Interviewer: This site on RPB4, a subunit of human RNA polymerase II, mixes exposed nonpolar side chains with charges of both signs. A binder has to cover the greasy patches while accommodating the charged groups beside them.

The target is: MAAGGSDPRAGDVEEDASQLIFPKEFETAETLLNSEVHMLLEHRKQQNESAEDEQELSEVFMKTLNYTARFSRFKNRETIASVRSLLLQKKLHKFELACLANLCPETAEESKALIPSLEGRFEDEELQQILDDIQTKRSFQY

The starting design, an 87-residue minibinder with four helices, is: GSSSSAKAAKKALAKRLLQSSDFQYLFAAFVEALEEGDGEADASLDSILLDFFDAVDALDDPDADVEAVEEAGKEIKAKFFRFFRRR

Backbone model:
Amino acid sequence: MAAGGSDPRAGDVEEDASQLIFPKEFETAETLLNSEVHMLLEHRKQQNESAEDEQELSEVFMKTLNYTARFSRFKNRETIASVRSLLLQKKLHKFELACLANLCPETAEESKALIPSLEGRFEDEELQQILDDIQTKRSFQY
Amino acid sequence: GSSSSAKAAKKALAKRLLQSSDFQYLFAAFVEALEEGDGEADASLDSILLDFFDAVDALDDPDADVEAVEEAGKEIKAKFFRFFRRR
């Protein structure tokens, strides 16, 4: 019997990101933004290129590096810290915080479509202001 | 800004859903494994990541079957949650 793509995993803890239900191990897991992952991988790649015995980087490494470069929203650690600080002041789950920072939705409606757990947690105007504040911090990194 | 076409908007939304928060833990797990030199997770995590990248790349095709890609994304999430729980 093959596990199908739409097959929920019965018998284990029910996972549902839309309701913030995760495996217990996620509660202590670190969240990293795409921008942070990219910076770490780029640094690792540069260390490898500088080593006397340069190692071949795996296909997965290179694809992850390229993906995080493509979808990185922030150019530097100062901007990332500023956005994290802004979002930490809000009553957000760490999962929701990382989603907002990674996706940078333009509108409250878009953010709730992408992050269903936000529904009913904020007035639309308050959520929109959070999104606009993120965009403002992004624009200052130019 | 307003949406351009319904097809483009649906594709952009599917892309953003694949970029959604569930997969942020996937990349954090990958970085953690690299830093620890953790070979015990390599094959399972690599497979999940390759499936993820295939799904993202499929949306770059203008003729992409967005619904099939969304279903693949659900399968990838299930595999990742199982992987994470086994650790």

How are its variants compared?

Designer: Each step makes replacements in the reference, the best binder so far. All structures and outcomes here are computed, not measured. Residues belong to the binder unless I assign them to the target.

Interviewer: What happens with Phe84 to Leu, in helix 4?

Designer: It is about level by the score, so the reference stays. The ring touches target Glu25, Phe26 and Ala29, while leucine keeps only Phe26. That suggests a smaller nonpolar group suffices here.

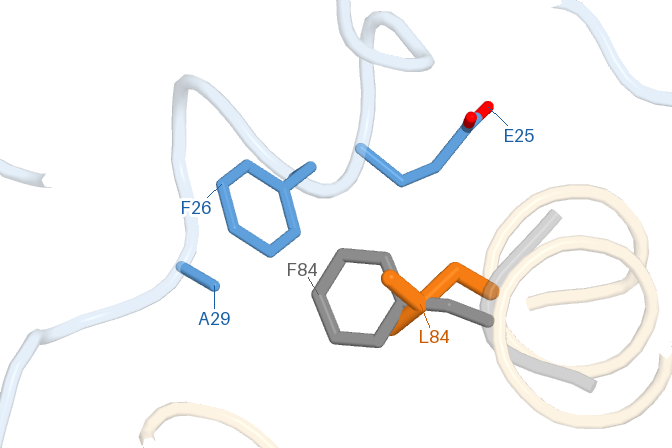
Phe84 to Leu, with the old side chain in gray, the new in orange, and target Glu25, Phe26 and Ala29 in blue. In every panel, a dashed line is a polar contact in that particular model; a bond that most other predictions lack is treated as absent in the text.

Interviewer: And Arg16 to Lys, Phe27 to Gln and Asp60 to Thr?

Designer: That variant is predicted to bind far more weakly and is dropped. In the reference, Arg16 and Asp60 form salt bridges with target Glu110 and Arg70, and Phe27 lies against target Val37, Thr64 and Tyr67. Disturbing any of these could be costly, but the variant cannot be placed reliably, so its contacts are unknown.

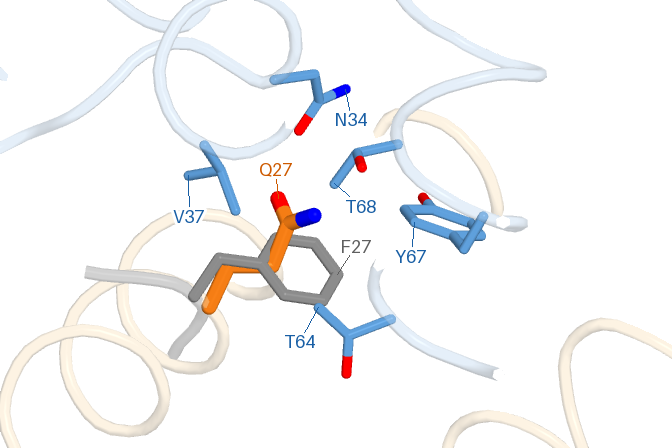
Phe27 to Gln, with target Val37, Thr64 and Tyr67.

Interviewer: What about Leu13 to Phe, in helix 1?

Designer: It is superior by the score and becomes the reference. Leucine only grazes target Leu114, whereas phenylalanine rests on both Ala113 and Leu114. The extra nonpolar contact may help in this design, without necessarily being essential.

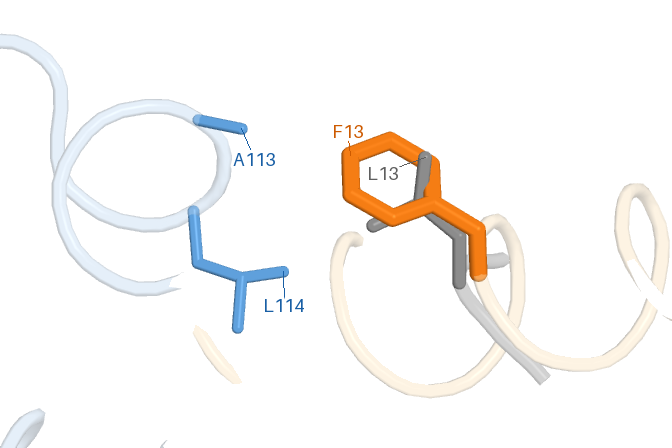
Leu13 to Phe, beside target Ala113 and Leu114.

Interviewer: How do Gln24 to Met, Val31 to Leu and Phe81 to Leu fare?

Designer: Together they are inferior by the score, and none is kept. Met24 settles on target Thr31, Phe95 and Ala98, where glutamine makes only glancing contacts. Leu31 trades target Leu32 for Val37, Leu40 and Leu41, and Leu81 loses target Glu15. Phe13 also loses its contacts, so the cost is hard to assign.

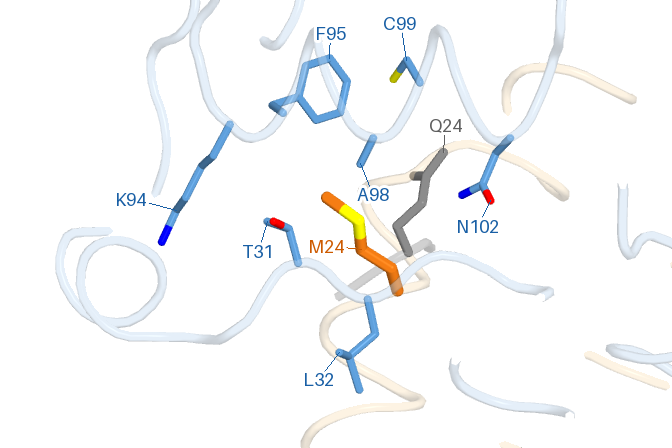
Gln24 to Met, near target Thr31, Phe95 and Ala98.

Interviewer: What does Phe84 to Met do?

Designer: Predicted binding is about the same, and Phe84 stays. Methionine keeps target Phe26 and adds Glu25. Elsewhere, Lys7 gains a salt bridge to target Glu109 while Phe13 loses its packing, so the changes may offset each other.

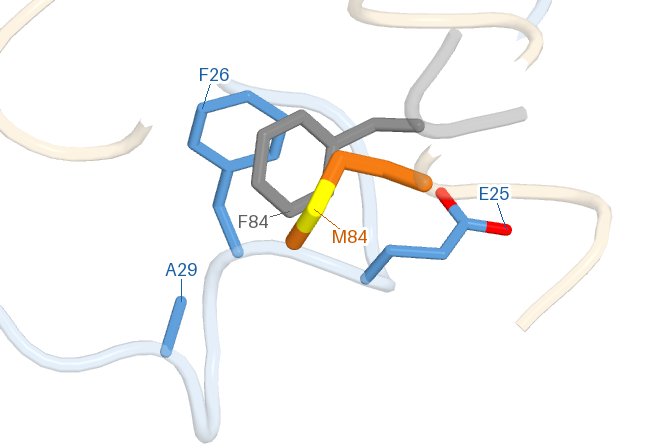
Phe84 to Met, with target Glu25, Phe26 and Ala29.

Interviewer: What about Leu17 to Lys, Gln24 to Met and Phe81 to Leu?

Designer: This set is slightly superior by the score and is carried forward. Position 17 goes from packing against target Leu114 to hydrogen bonding with its backbone. Met24 covers target Thr31, Phe95, Ala98 and Cys99, a largely nonpolar patch suited to its flexible chain, while Leu81 retains only target Pro23. The contrast with the earlier trio could reflect adding Lys17, keeping Val31, or both.

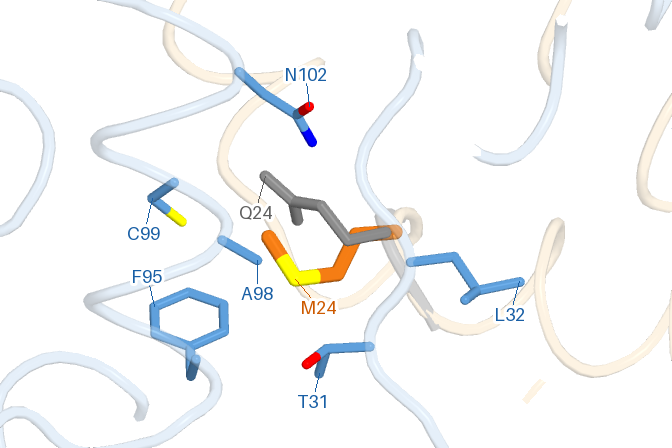
Gln24 to Met, among target Thr31, Phe95, Ala98 and Cys99.

Interviewer: And Phe27 to Leu, Phe30 to Tyr and Arg85 to Lys?

Designer: The design is predicted to bind more tightly, and all three enter the reference. Tyr30 preserves the ring's contacts with target Leu41, Val60, Phe61 and Thr64 and adds a hydrogen bond to that phenylalanine's backbone. Leu27 keeps only target Tyr67, and position 85 swaps contact with target Glu25 for a salt bridge to Glu14. The new polar bonds may explain the gain, but neither is isolated.

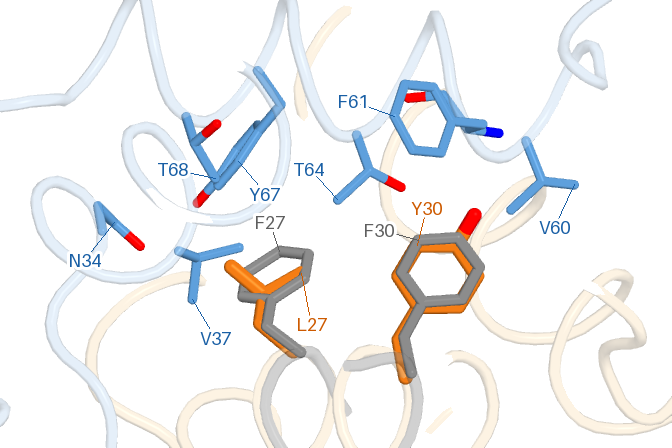
Phe30 to Tyr and Phe27 to Leu, with target Val37, Val60, Phe61, Thr64 and Tyr67.

Interviewer: What comes of Met24 to Leu, Gly39 to Asp and Phe84 to Leu?

Designer: The score hardly moves, so the reference stands. Leu24 still meets target Phe95, Ala98 and Cys99, and Leu84 still meets target Glu25 and Phe26, so these nonpolar swaps look conservative. Loop position 39 has no lasting contact either way.

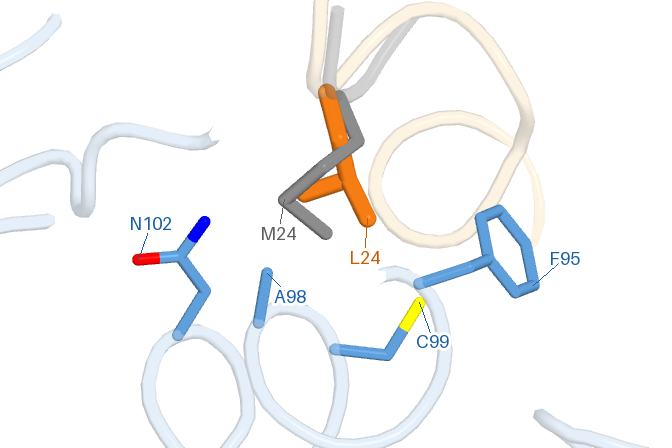
Met24 to Leu, beside target Phe95, Ala98 and Cys99.

Interviewer: And Gly39 to Trp alone?

Designer: It roughly ties by the score, and glycine stays. Neither residue engages the target steadily, and a large ring presumably adds little with nothing to rest against.

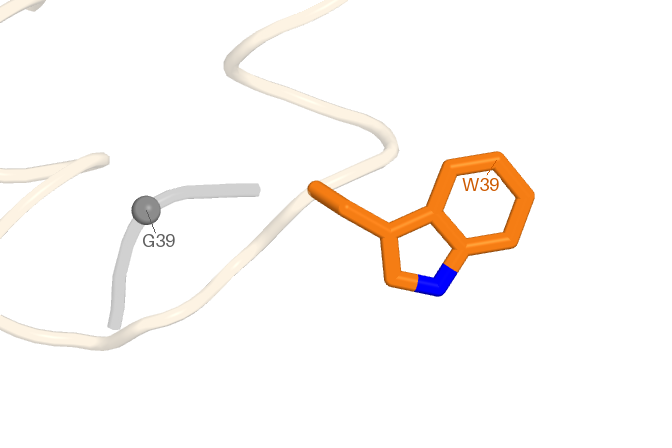
Gly39 to Trp, with the old binder overlaid on the new pose and no target residue near enough to draw.

Interviewer: How about Lys15 to Gln, Leu27 to His and Asp60 to Tyr?

Designer: That step is far inferior by the score and is discarded. Gln15 removes a positive charge near target Arg70 but loosens contact with target Phe71. His27 puts a polar ring against target Val37 and Tyr67. Tyr60 hydrogen bonds to target Arg70 in place of the salt bridge, and Lys77 loses its bridge to target Glu15. Lost charge pairing is one plausible cause.

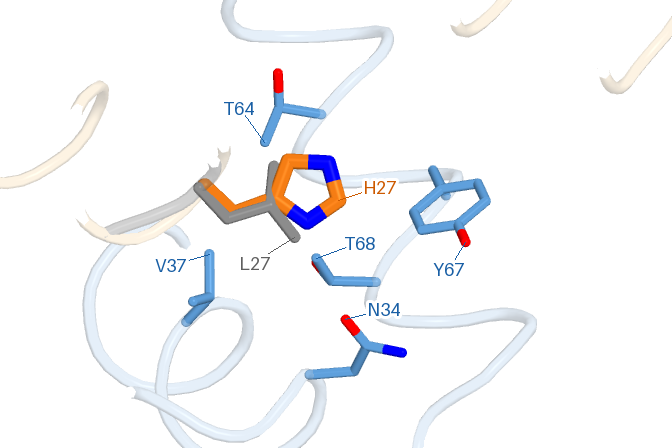
Leu27 to His, with target Val37, Thr64 and Tyr67.

Interviewer: What follows from Asp46 to Val, Asp60 to Leu and Leu81 to Met?

Designer: The variant is predicted to bind more weakly, so it is set aside. Val46 keeps target Val60, and Met81 adds target Phe26. Leu60 cannot pair with the charge of target Arg70 and scarcely reaches it, which again casts suspicion on losing that salt bridge.

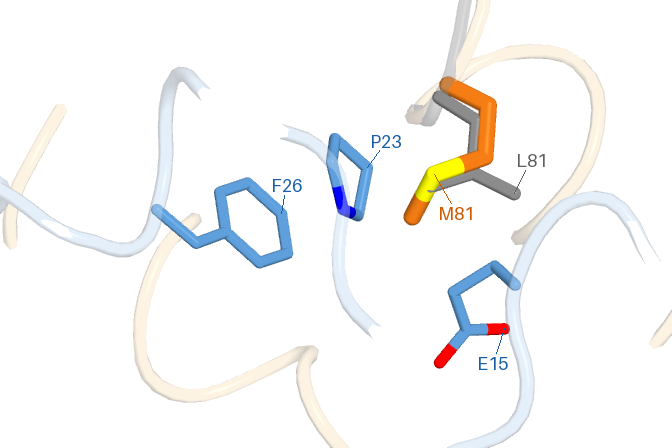
Leu81 to Met, near target Glu15, Pro23 and Phe26.

Interviewer: And Lys17 to Glu, Leu27 to Gln and Leu34 to Tyr?

Designer: Predicted binding is little changed, and the reference remains. Glu17 loses the hydrogen bond to target Leu114, Gln27 leaves target Tyr67 to bond with the backbone of target Glu30, and Tyr34 loses target Phe61 and only brushes Arg44. The binder shifts, however, and Asp22 gains hydrogen bonds to target Asn34 and Tyr67, which may compensate.

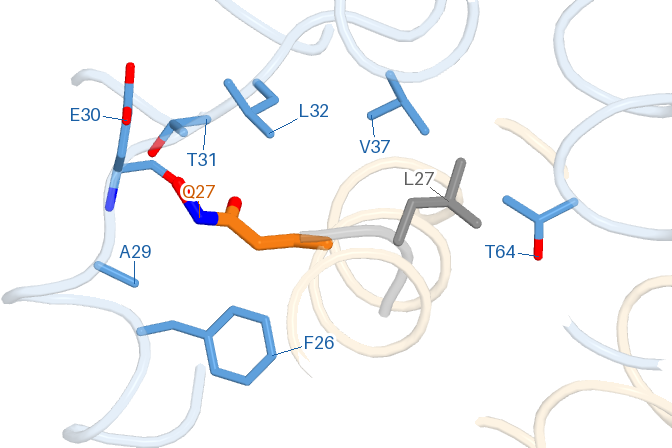
Leu27 to Gln, with target Glu30, Leu32 and Val37.

Interviewer: What about Val31 to Ile, Asp46 to Trp and Lys85 to Tyr?

Designer: They come out about even by the score and are not adopted. Ile31 adds target Leu41 while keeping Leu32 and Val37, and Trp46 stays on target Val60. Tyr85 exchanges the salt bridge with target Glu14 for a hydrogen bond to target Arg9. With Leu27 also leaving target Tyr67, gains and losses may balance.

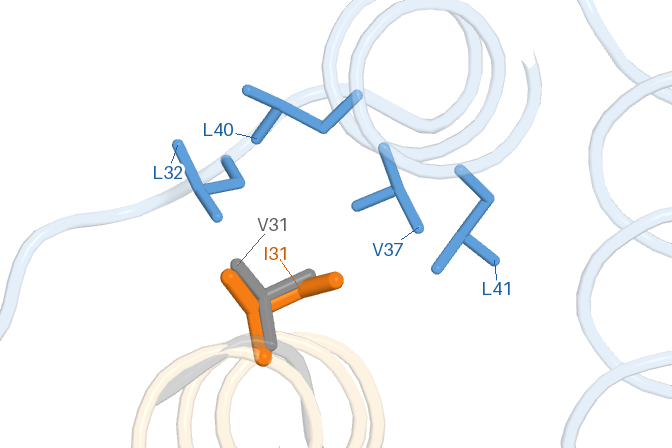
Val31 to Ile, among target Leu32, Val37, Leu40 and Leu41.

Interviewer: How do Arg16 to Tyr, Asp38 to Lys and Leu50 to Asn compare?

Designer: The result is inferior by the score, leaving the reference in place. Tyr16 still touches target Leu103 and Leu114 and hydrogen bonds to target Arg73, but gives up arginine's bonds to target Glu110 and the Leu103 backbone. Asn50 trades packing on target Glu59 and Val60 for a hydrogen bond to Lys63. Position 38 makes no steady contact. The new bonds may not repay what is lost.

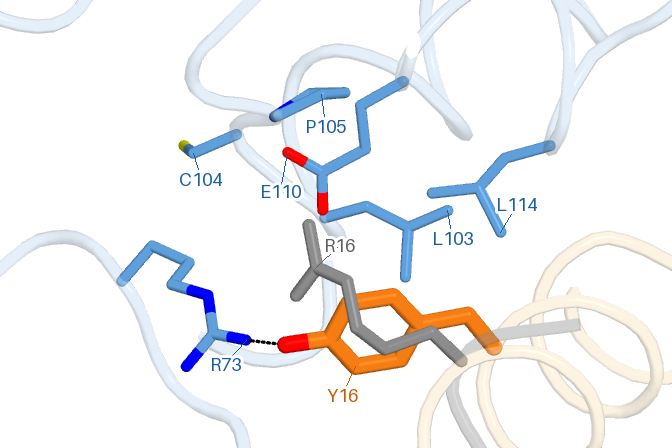
Arg16 to Tyr, with target Arg73, Leu103, Glu110 and Leu114.

Interviewer: What does Phe84 to Met do in the present reference?

Designer: Here it is predicted to bind more tightly, and it is kept. Methionine holds target Phe26 and loses Glu25, which does not explain a gain. Elsewhere, Leu27 reaches target Val37 and Ala28 reaches target Glu30 and Thr31, so helix 2 may sit better. The same replacement is neutral in an earlier reference, so its effect appears to depend on context.

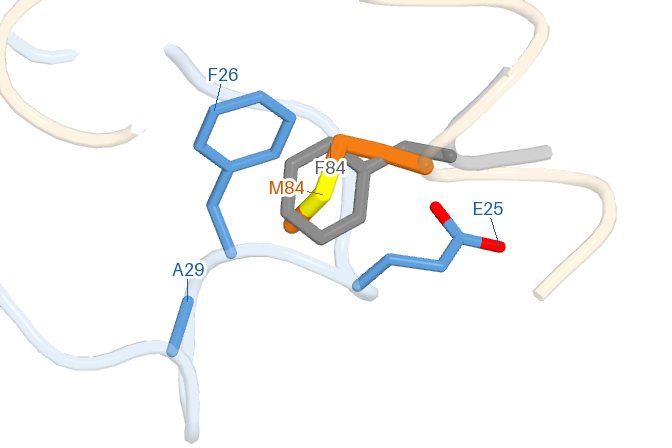
Phe84 to Met, beside target Glu25, Phe26 and Ala29.

Interviewer: And Phe13 to Ile?

Designer: The two are comparable by the score, and Phe13 stays. Isoleucine loses target Ala113 and only skims Leu114, while Asp38 and Lys85 gain salt bridges to target Arg44 and Asp12. The ring seems dispensable when other contacts form.

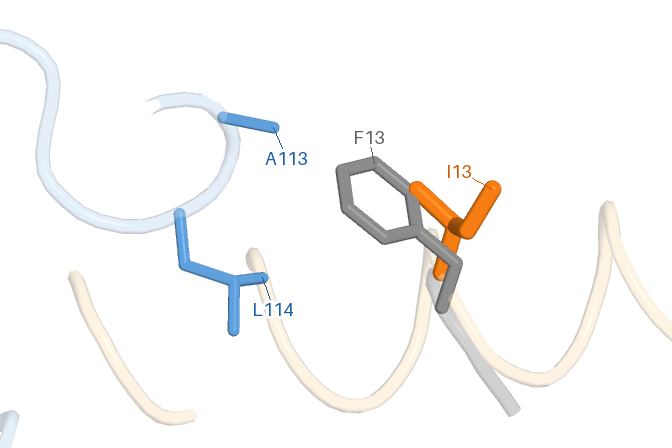
Phe13 to Ile, near target Ala113 and Leu114.

Interviewer: What happens with Phe13 to Thr, Tyr30 to Trp and Leu34 to Phe?

Designer: This design is predicted to bind more weakly and is not retained. Thr13 loses steady contact with the target. Trp30 covers the same residues as tyrosine but lacks the hydrogen bond to target Phe61, while Phe34 adds target Leu41. Larger rings apparently do not make up for the losses.

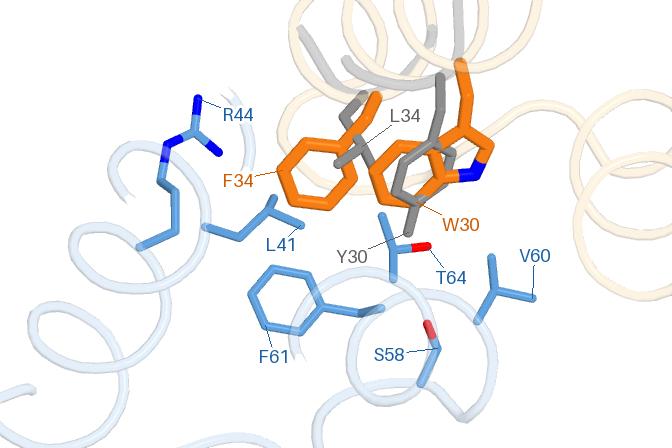
Tyr30 to Trp and Leu34 to Phe, with target Leu41, Arg44, Val60 and Phe61.

Interviewer: And Ser20 to Leu, Asp46 to Trp and Leu81 to Lys?

Designer: By the score the combination is inferior, so the reference holds. Leu20 gains target Leu103 but loses serine's hydrogen bond to the backbone of target Leu114. Trp46 adds target Ser58. Lys81 bonds to the backbone of target Val13 and keeps Pro23, but leaves Glu15 and Phe26. The missing serine bond or a charge on that partly nonpolar patch could be responsible.

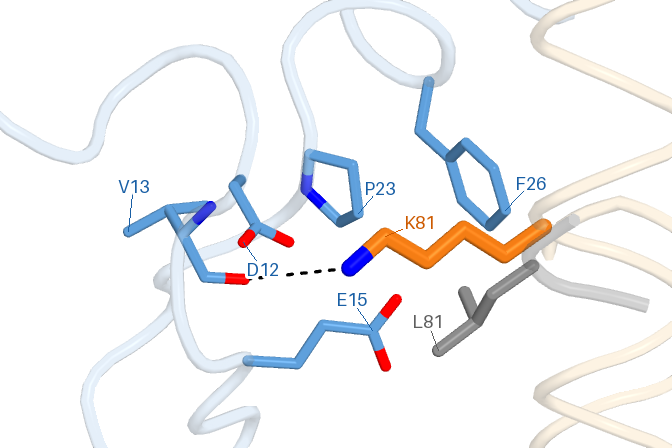
Leu81 to Lys, with target Val13, Glu15, Pro23 and Phe26.

Interviewer: Which design is best overall?

Designer: The one carrying Phe13, Lys17, Met24, Leu27, Tyr30, Leu81, Met84 and Lys85. It is far superior to the start by the score, and its interface is predicted with confidence.

Its sequence is: GSSSSAKAAKKAFAKRKLQSSDFMYLLAAYVEALEEGDGEADASLDSILLDFFDAVDALDDPDADVEAVEEAGKEIKAKFLRFMKRR

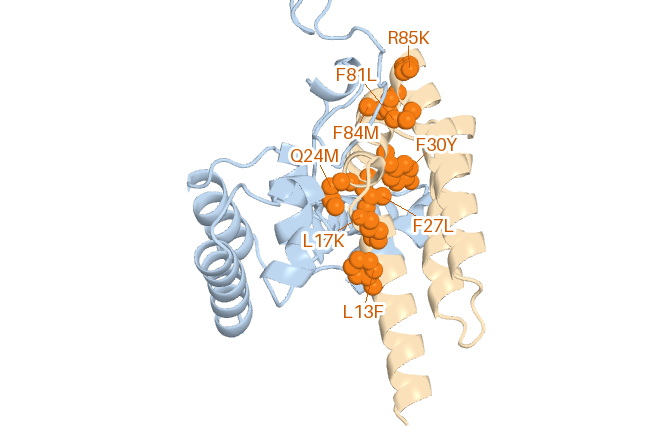
The whole final complex, with the target in pale blue, the binder in pale orange and side chains that differ from the start as orange spheres.

Interviewer: What does this target want from a binder?

Designer: The predictions favor a nonpolar center. On helix 2, that means methionine or leucine at 24 against target Phe95 and Ala98, Leu27 and Val31 around target Val37, and a tyrosine at 30 that both packs and hydrogen bonds. Tyr25 spans target Phe26 and Phe95, while Phe52, Phe53 and Val56 cover target Tyr67. Nonpolar residues at 81 and 84 suit target Pro23 and Phe26, as Phe13 suits target Leu114.

Around that center, they favor matched polar partners: Arg16 with target Glu110, Asp60 with target Arg70, Lys85 with target Glu14, and Ser20 with the target backbone. They disfavor designs that replace Arg16 or Asp60, or that put asparagine at 50 or lysine at 81, though all of that evidence comes from combined replacements. Extra bulk at 39 or 46 shows no predicted benefit.